# Shaping a minibinder against a polyketide synthase

The target comes from a polyketide synthase of Actinomycetes, and the sequence used may represent a single domain of the enzyme. Its binding site is mostly helical, with exposed aromatic and aliphatic side chains bordered by acidic ones.

Target sequence: MSDTITATPQTPAEIRDWLAQRVGYYLERPAADIDGSVPLTQYGLDSVYAFALCGDIEDTLDLPVDPTLVWDVDTVDALSAHLAELIAAR

Starting binder, 65 residues: EEEEEEEEEESETIILLRFMFEDIQDEFENFLKEIREGGGPLSPTEEKKYLIFKKAIDRLEKKLN

The binder meets the site with two helices. The first lies along the target's Ser47, Val48, Phe51, Pro67, Thr68 and Trp71. The second reaches from the target's Tyr25, Tyr26 and Glu28, past Asp46, Tyr49 and Phe51, to Glu58 and Asp59.

Every structure and outcome here comes from computational prediction, and none is a laboratory measurement. Each candidate makes one or more replacements in the working design, the best binder so far, and is compared with it.

## Leucine 16 to phenylalanine and lysine 49 to arginine

This candidate ranks better than the starting binder. Leu16 touches only the target's Thr68, whereas the larger phenylalanine ring also reaches Pro67 and Trp71. Arginine keeps lysine's salt bridge to the target's Asp46 and its contact with Tyr49, and adds a hydrogen bond to that tyrosine. Either gain could explain the result, and both replacements enter the working design.

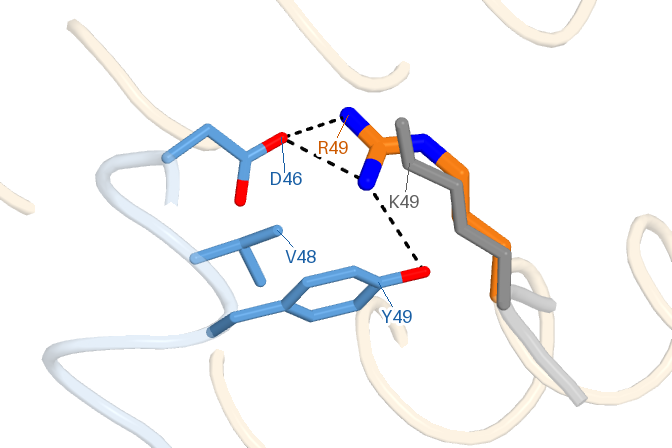
Lysine 49 to arginine beside the target's Asp46, Val48 and Tyr49, with the old side chain gray, the new one orange and target residues blue. In every panel, a dashed line is a polar contact in that particular model; only those that persist from model to model count as bonds in the text.

## Arginine 49 to leucine

The candidate scores far below the working design. Leucine still rests against the target's Tyr49, but can form neither the hydrogen bond to it nor the salt bridge to Asp46. The binder's Ile24 and Ala56 also lose the target's Phe51. Nonpolar contact alone appears to be a poor substitute for arginine's polar interactions, so Arg49 stays.

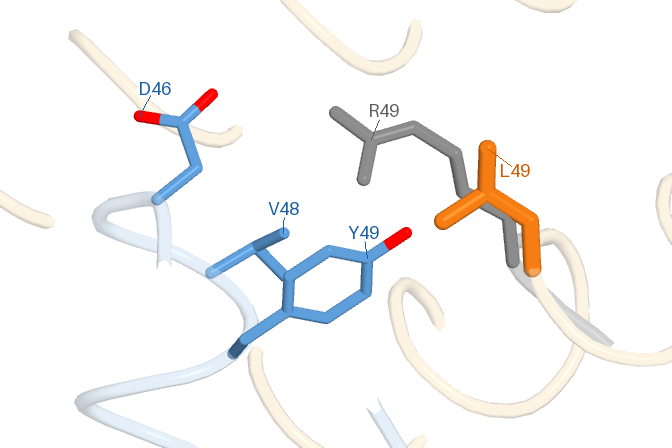
Arginine 49 to leucine, with the target's Asp46, Val48 and Tyr49.

## Leucine 17 to serine and lysine 48 to valine

Together these replacements are predicted to be severely damaging. In the working design, Leu17 covers the target's Pro67, while Lys48 lies along the target's Tyr25, hydrogen-bonds to its backbone and pairs with Glu28. The candidate cannot be placed reliably on the target, so its new contacts are unknown. Both lost side chains may matter, and both are restored.

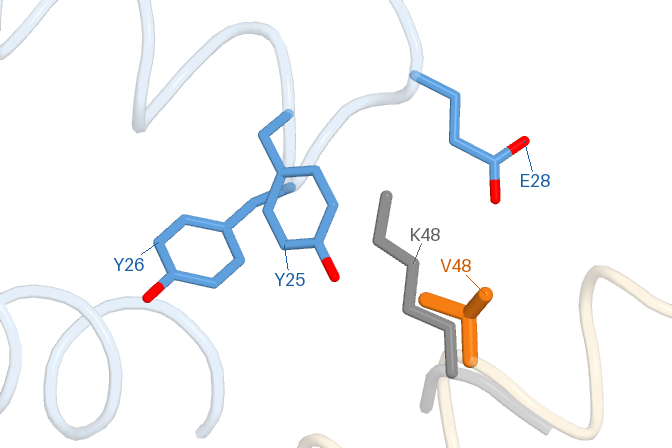
Lysine 48 to valine, with the target's Tyr25, Tyr26 and Glu28.

## Lysine 63 to phenylalanine

This replacement underperforms in silico and is dropped. The ring trades lysine's salt bridge with the target's Glu58 for contacts with Asp66 and Pro67. Meanwhile the binder's Phe16 loses the target's Pro67 and Trp71, and Met20 loses Trp71. The cost may combine a missing charge pair with disturbance of the first helix.

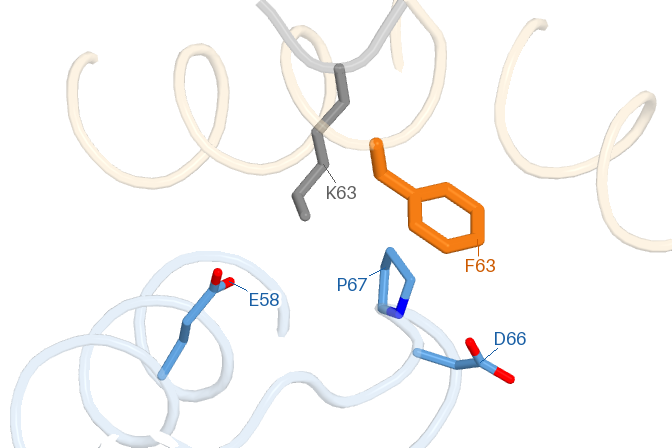
Lysine 63 to phenylalanine, with the target's Glu58, Asp66 and Pro67.

## Phenylalanine 53 to valine

The candidate ranks worse. Phe53 sits against the target's Val48, which the shorter valine only grazes, and the binder's Phe16 and Ile24 also give up contacts. Covering this nonpolar spot probably takes a longer reach, and phenylalanine is retained.

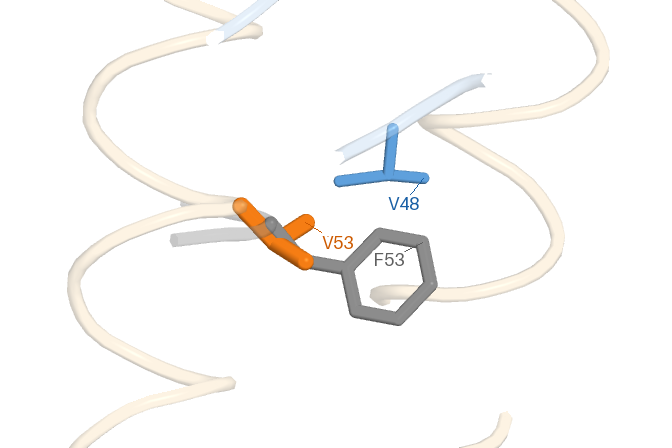
Phenylalanine 53 to valine, with the target's Val48.

## Phenylalanine 16 to leucine and lysine 48 to arginine

This pair scores below the working design and is set aside. Arginine preserves lysine's interactions with the target's Tyr25 and Glu28. Leucine, however, loses the target's Pro67 and Trp71 and hardly reaches Thr68. The contacts point to the missing ring as the likelier cause, although the arginine is not tested alone.

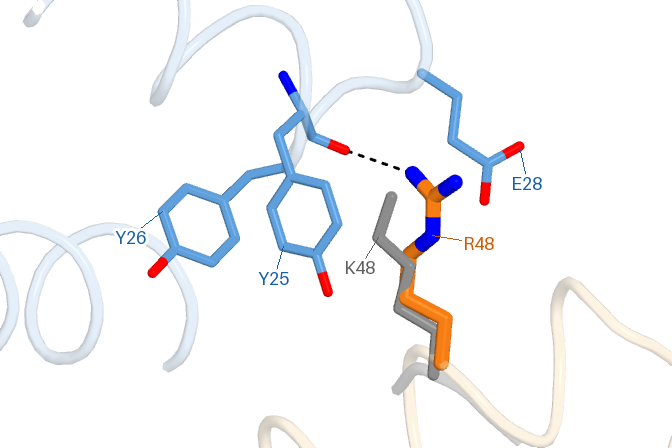
Lysine 48 to arginine, with the target's Tyr25, Tyr26 and Glu28.

## Methionine 20 to valine

The replacement is predicted to be tolerated, with a rank about equal to that of the working design. Valine keeps methionine's contact with the target's Trp71 and also meets Phe51. A smaller nonpolar side chain seems sufficient between these rings, but with no clear gain Met20 stays.

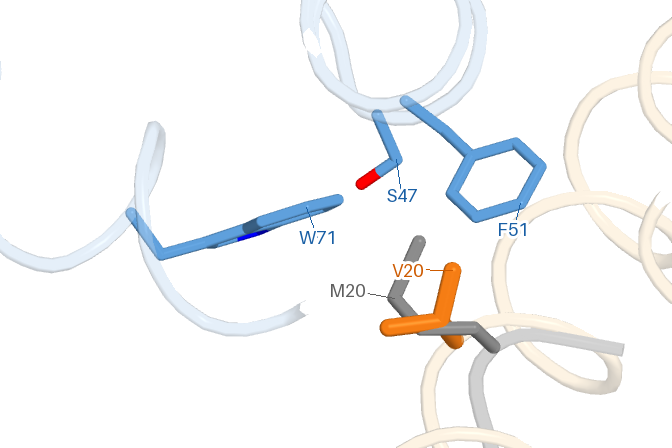
Methionine 20 to valine, with the target's Ser47, Phe51 and Trp71.

## Threonine 45 to glutamine

The rank is essentially unchanged. Threonine touches and hydrogen-bonds to the target's Glu28, while glutamine makes only a glancing contact. That bond appears to contribute little, perhaps because the binder's Lys48 already engages the same carboxylate. The working design keeps threonine.

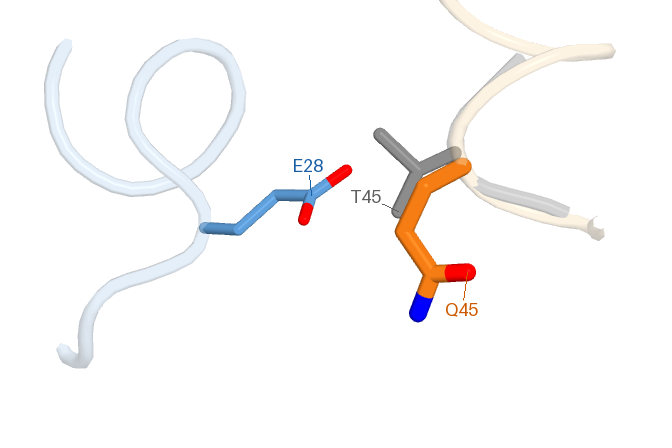
Threonine 45 to glutamine, with the target's Glu28.

## Aspartate 23 to asparagine, isoleucine 24 to tyrosine and threonine 45 to lysine

This combination is predicted to bind more weakly and is discarded. Asn23 loses aspartate's faint contact with the target's Ser47. Tyr24 keeps isoleucine's contacts with the target's Val48 and Phe51 and hydrogen-bonds to Ser47, while Lys45 exchanges a hydrogen bond with the target's Glu28 for a salt bridge. The binder's Arg49 no longer lies against the target's Tyr49, but the contacts otherwise look favorable and do not readily explain the decline.

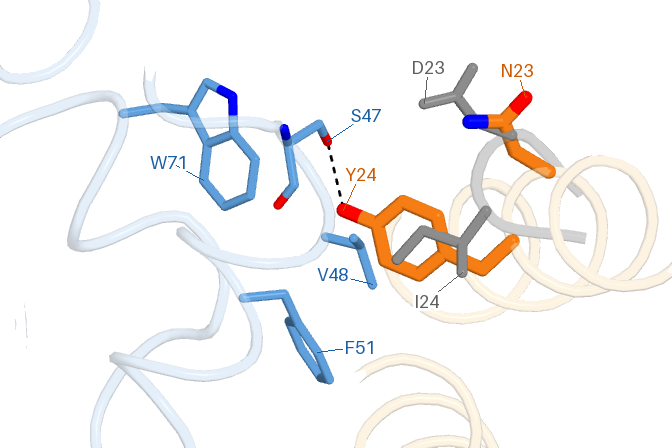
Isoleucine 24 to tyrosine and aspartate 23 to asparagine, with the target's Ser47, Val48, Phe51 and Trp71.

## Lysine 48 to arginine and arginine 49 to alanine

The candidate ranks far worse, and neither replacement is kept. Arg48 holds the target's Tyr25 but here touches Glu28 without a salt bridge. Ala49 loses the bonds to the target's Asp46 and Tyr49 and scarcely reaches the tyrosine. Two neighboring charge pairs thus disappear together, which plausibly accounts for the drop.

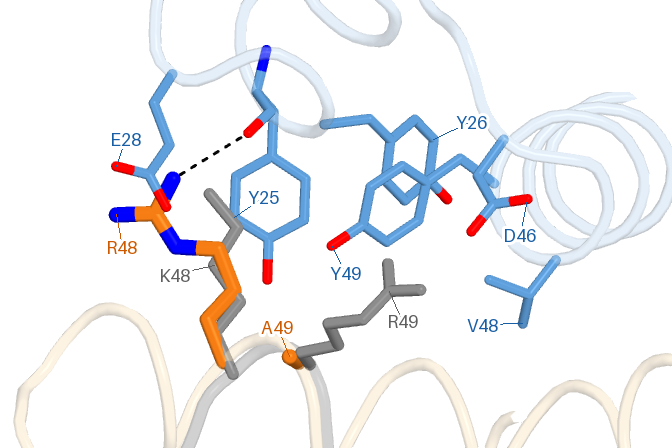
Lysine 48 to arginine and arginine 49 to alanine, with the target's Tyr25, Tyr26, Glu28, Asp46, Val48 and Tyr49.

## Phenylalanine 16 to tyrosine and arginine 49 to alanine

These replacements underperform in silico and are not adopted. Tyr16 stays against the target's Thr68 and Trp71 and gains a hydrogen bond to the latter, but leaves Pro67. Ala49 again forfeits the polar bonds to the target's Asp46 and Tyr49. The result fits a need for arginine's interactions and leaves the tyrosine's own effect unresolved.

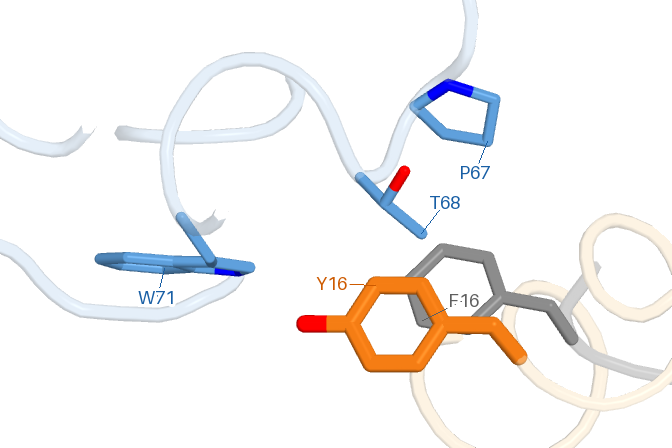
Phenylalanine 16 to tyrosine, with the target's Pro67, Thr68 and Trp71.

## Leucine 17 to alanine and lysine 63 to glutamine

The pair scores below the working design, which stands. Alanine lacks leucine's reach to the target's Pro67. Neutral glutamine gives up the salt bridge to the target's Glu58 and only brushes Phe51. Each replacement removes an interaction without supplying a firm new one, so either could be responsible.

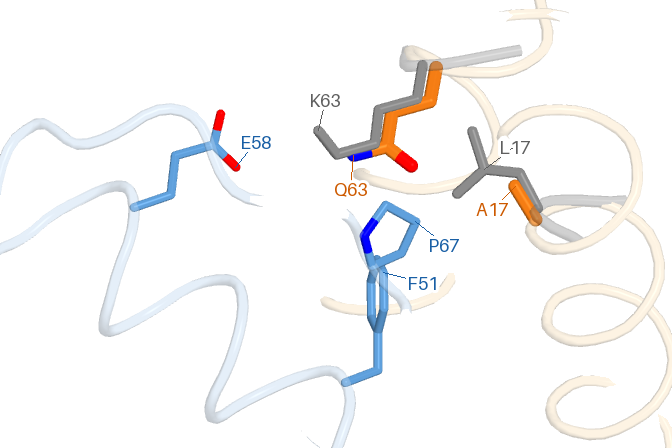
Lysine 63 to glutamine and leucine 17 to alanine, with the target's Phe51, Glu58 and Pro67.

## Methionine 20 to serine, alanine 56 to phenylalanine and leucine 60 to tryptophan

The set is predicted to be strongly damaging and is abandoned. Ser20 touches the target's Phe51 in place of Trp71. The new rings at 56 and 60 keep their predecessors' contact with Phe51 and extend to the target's Val48 and Pro67, respectively. Yet the binder's Phe16, Arg49 and Arg59 all lose contacts. Crowding around Phe51 is one possible cause, and the loss of nonpolar surface at position 20 is another.

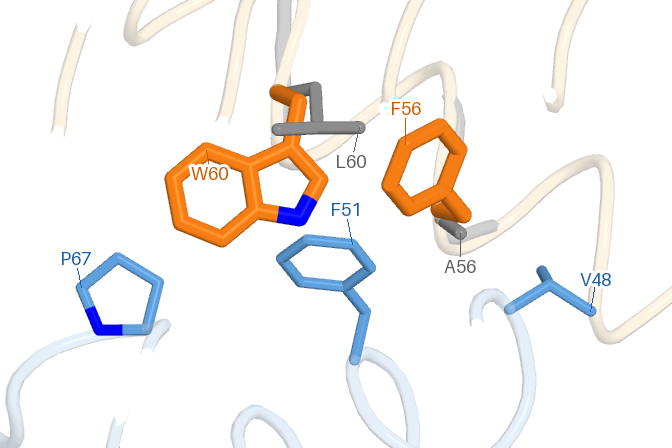
Leucine 60 to tryptophan and alanine 56 to phenylalanine, with the target's Val48, Phe51 and Pro67.

## Glutamate 27 to methionine

This replacement outperforms the working design in silico. Glutamate places a negative charge close to the target's Asp46, whereas neutral methionine settles against both Asp46 and Val48. Relief of repulsion and added nonpolar contact probably both help. Met27 joins the working design.

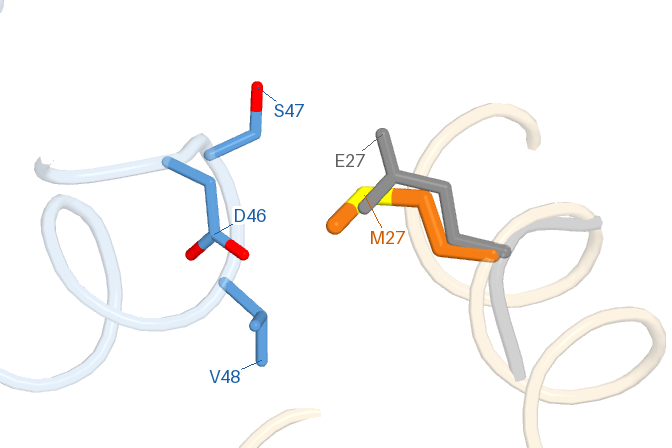
Glutamate 27 to methionine, with the target's Asp46, Ser47 and Val48.

## Lysine 48 to glutamate, arginine 59 to leucine and lysine 63 to tyrosine

The candidate ranks far worse and is not pursued. Glu48 still engages the target's Tyr25 but cannot pair with Glu28. Leu59 reaches the target's Cys54 and Pro67 while losing the salt bridges to Glu58 and Asp59, and Tyr63 exchanges its Glu58 salt bridge for a hydrogen bond to the target's Asp66. Stripping so much positive charge from a helix that faces acidic residues likely outweighs the new contacts.

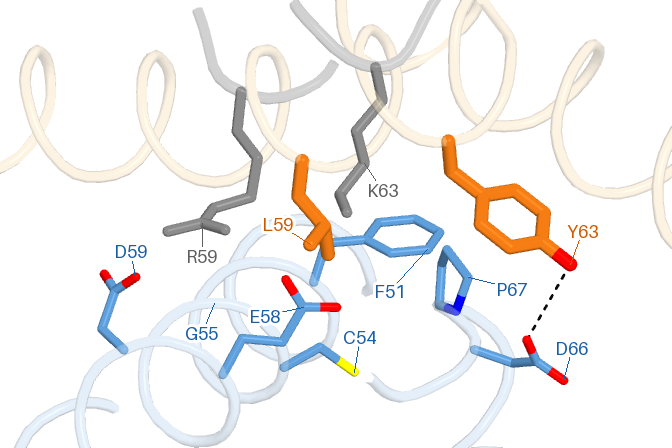
Arginine 59 to leucine and lysine 63 to tyrosine, with the target's Phe51, Cys54, Gly55, Glu58, Asp59, Asp66 and Pro67.

## Glutamate 29 to arginine

The candidate scores about level with the working design. Neither side chain makes a lasting contact with the target, which suggests that charge matters little at this spot. Glu29 remains.

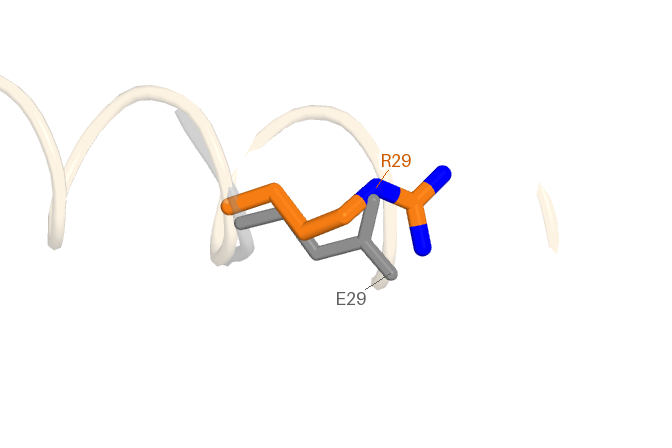
Glutamate 29 to arginine, with no target residue near enough to be drawn.

## Lysine 48 to tyrosine and arginine 59 to tyrosine

This pair is predicted to bind much more weakly and is rejected. Tyr48 lies against the target's Tyr25 and Tyr26 but loses the backbone hydrogen bond and the Glu28 salt bridge. Tyr59 spreads across the target's Phe51, Cys54 and Pro67 and hydrogen-bonds to the Val65 backbone, at the expense of the salt bridges to Glu58 and Asp59. The binder's Phe16 and Met20 also lose contacts. Broad aromatic contact apparently fails to make up for the lost charges.

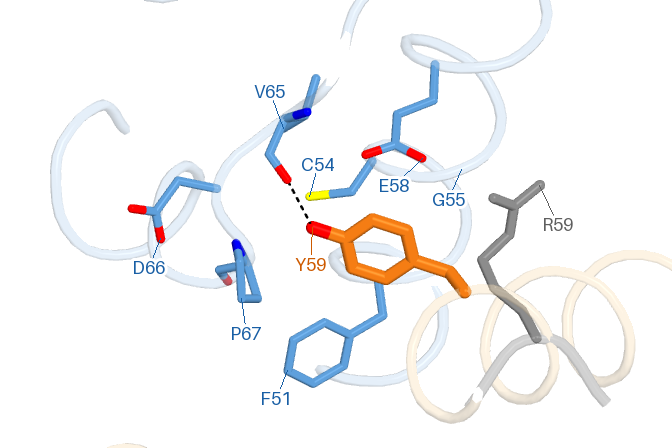
Arginine 59 to tyrosine, with the target's Phe51, Cys54, Gly55, Glu58, Val65, Asp66 and Pro67.

## Methionine 20 to leucine, aspartate 23 to glutamate and isoleucine 24 to valine

The combination is predicted to be advantageous. Leu20 keeps the target's Trp71 and trades Ser47 for Phe51. Glu23 preserves aspartate's hydrogen bond to the target's Ser47. Val24 retains the target's Val48 but releases Phe51, which the binder's Lys63 now touches. These conservative changes may improve the fit around Phe51, though none can be credited separately. All three are carried forward.

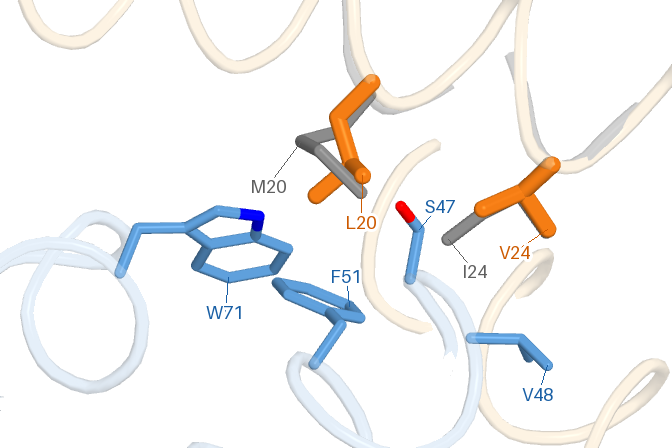
Methionine 20 to leucine and isoleucine 24 to valine, with the target's Ser47, Val48, Phe51 and Trp71.

## The resulting design

The best design carries Phe16, Leu20, Glu23, Val24, Met27 and Arg49. It ranks far better than the starting binder, and its interface is predicted with confidence.

Final binder: EEEEEEEEEESETIIFLRFLFEEVQDMFENFLKEIREGGGPLSPTEEKRYLIFKKAIDRLEKKLN

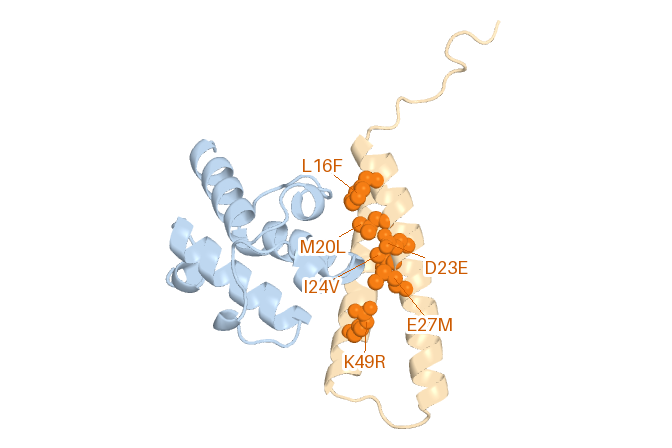
The final complex, with the target pale blue, the binder pale orange and the side chains that differ from the start shown as orange spheres.

## What the target wants from a binder

The predictions favor a close-fitting nonpolar center. The binder's Phe16 and Leu17 cover the target's patch of Pro67, Thr68 and Trp71, and a modest nonpolar side chain at 20 spans Phe51 and Trp71. Val24, Met27 and Phe53 surround the target's Val48, Ile52 meets its Tyr26 and Tyr49, and Ala56 and Leu60 rest on its Phe51.

Around this center, the predictions favor long, positively charged side chains facing the target's acids: Lys48 toward Glu28, Arg49 toward Asp46, Arg59 toward Glu58 and Asp59, and Lys63 toward Glu58. Single replacements support this directly at 49 and 63, while the evidence at 48 and 59 comes from combinations. Binder positions 29 and 45 appear more permissive.

The changes to avoid, on these predictions, are trading those charges for neutral or aromatic groups, placing an acid at 27 beside the target's Asp46, and shrinking Phe53. Smaller side chains at 16 or 17 and large rings at 24, 56 or 60 also warrant caution, although they are tested only alongside other replacements.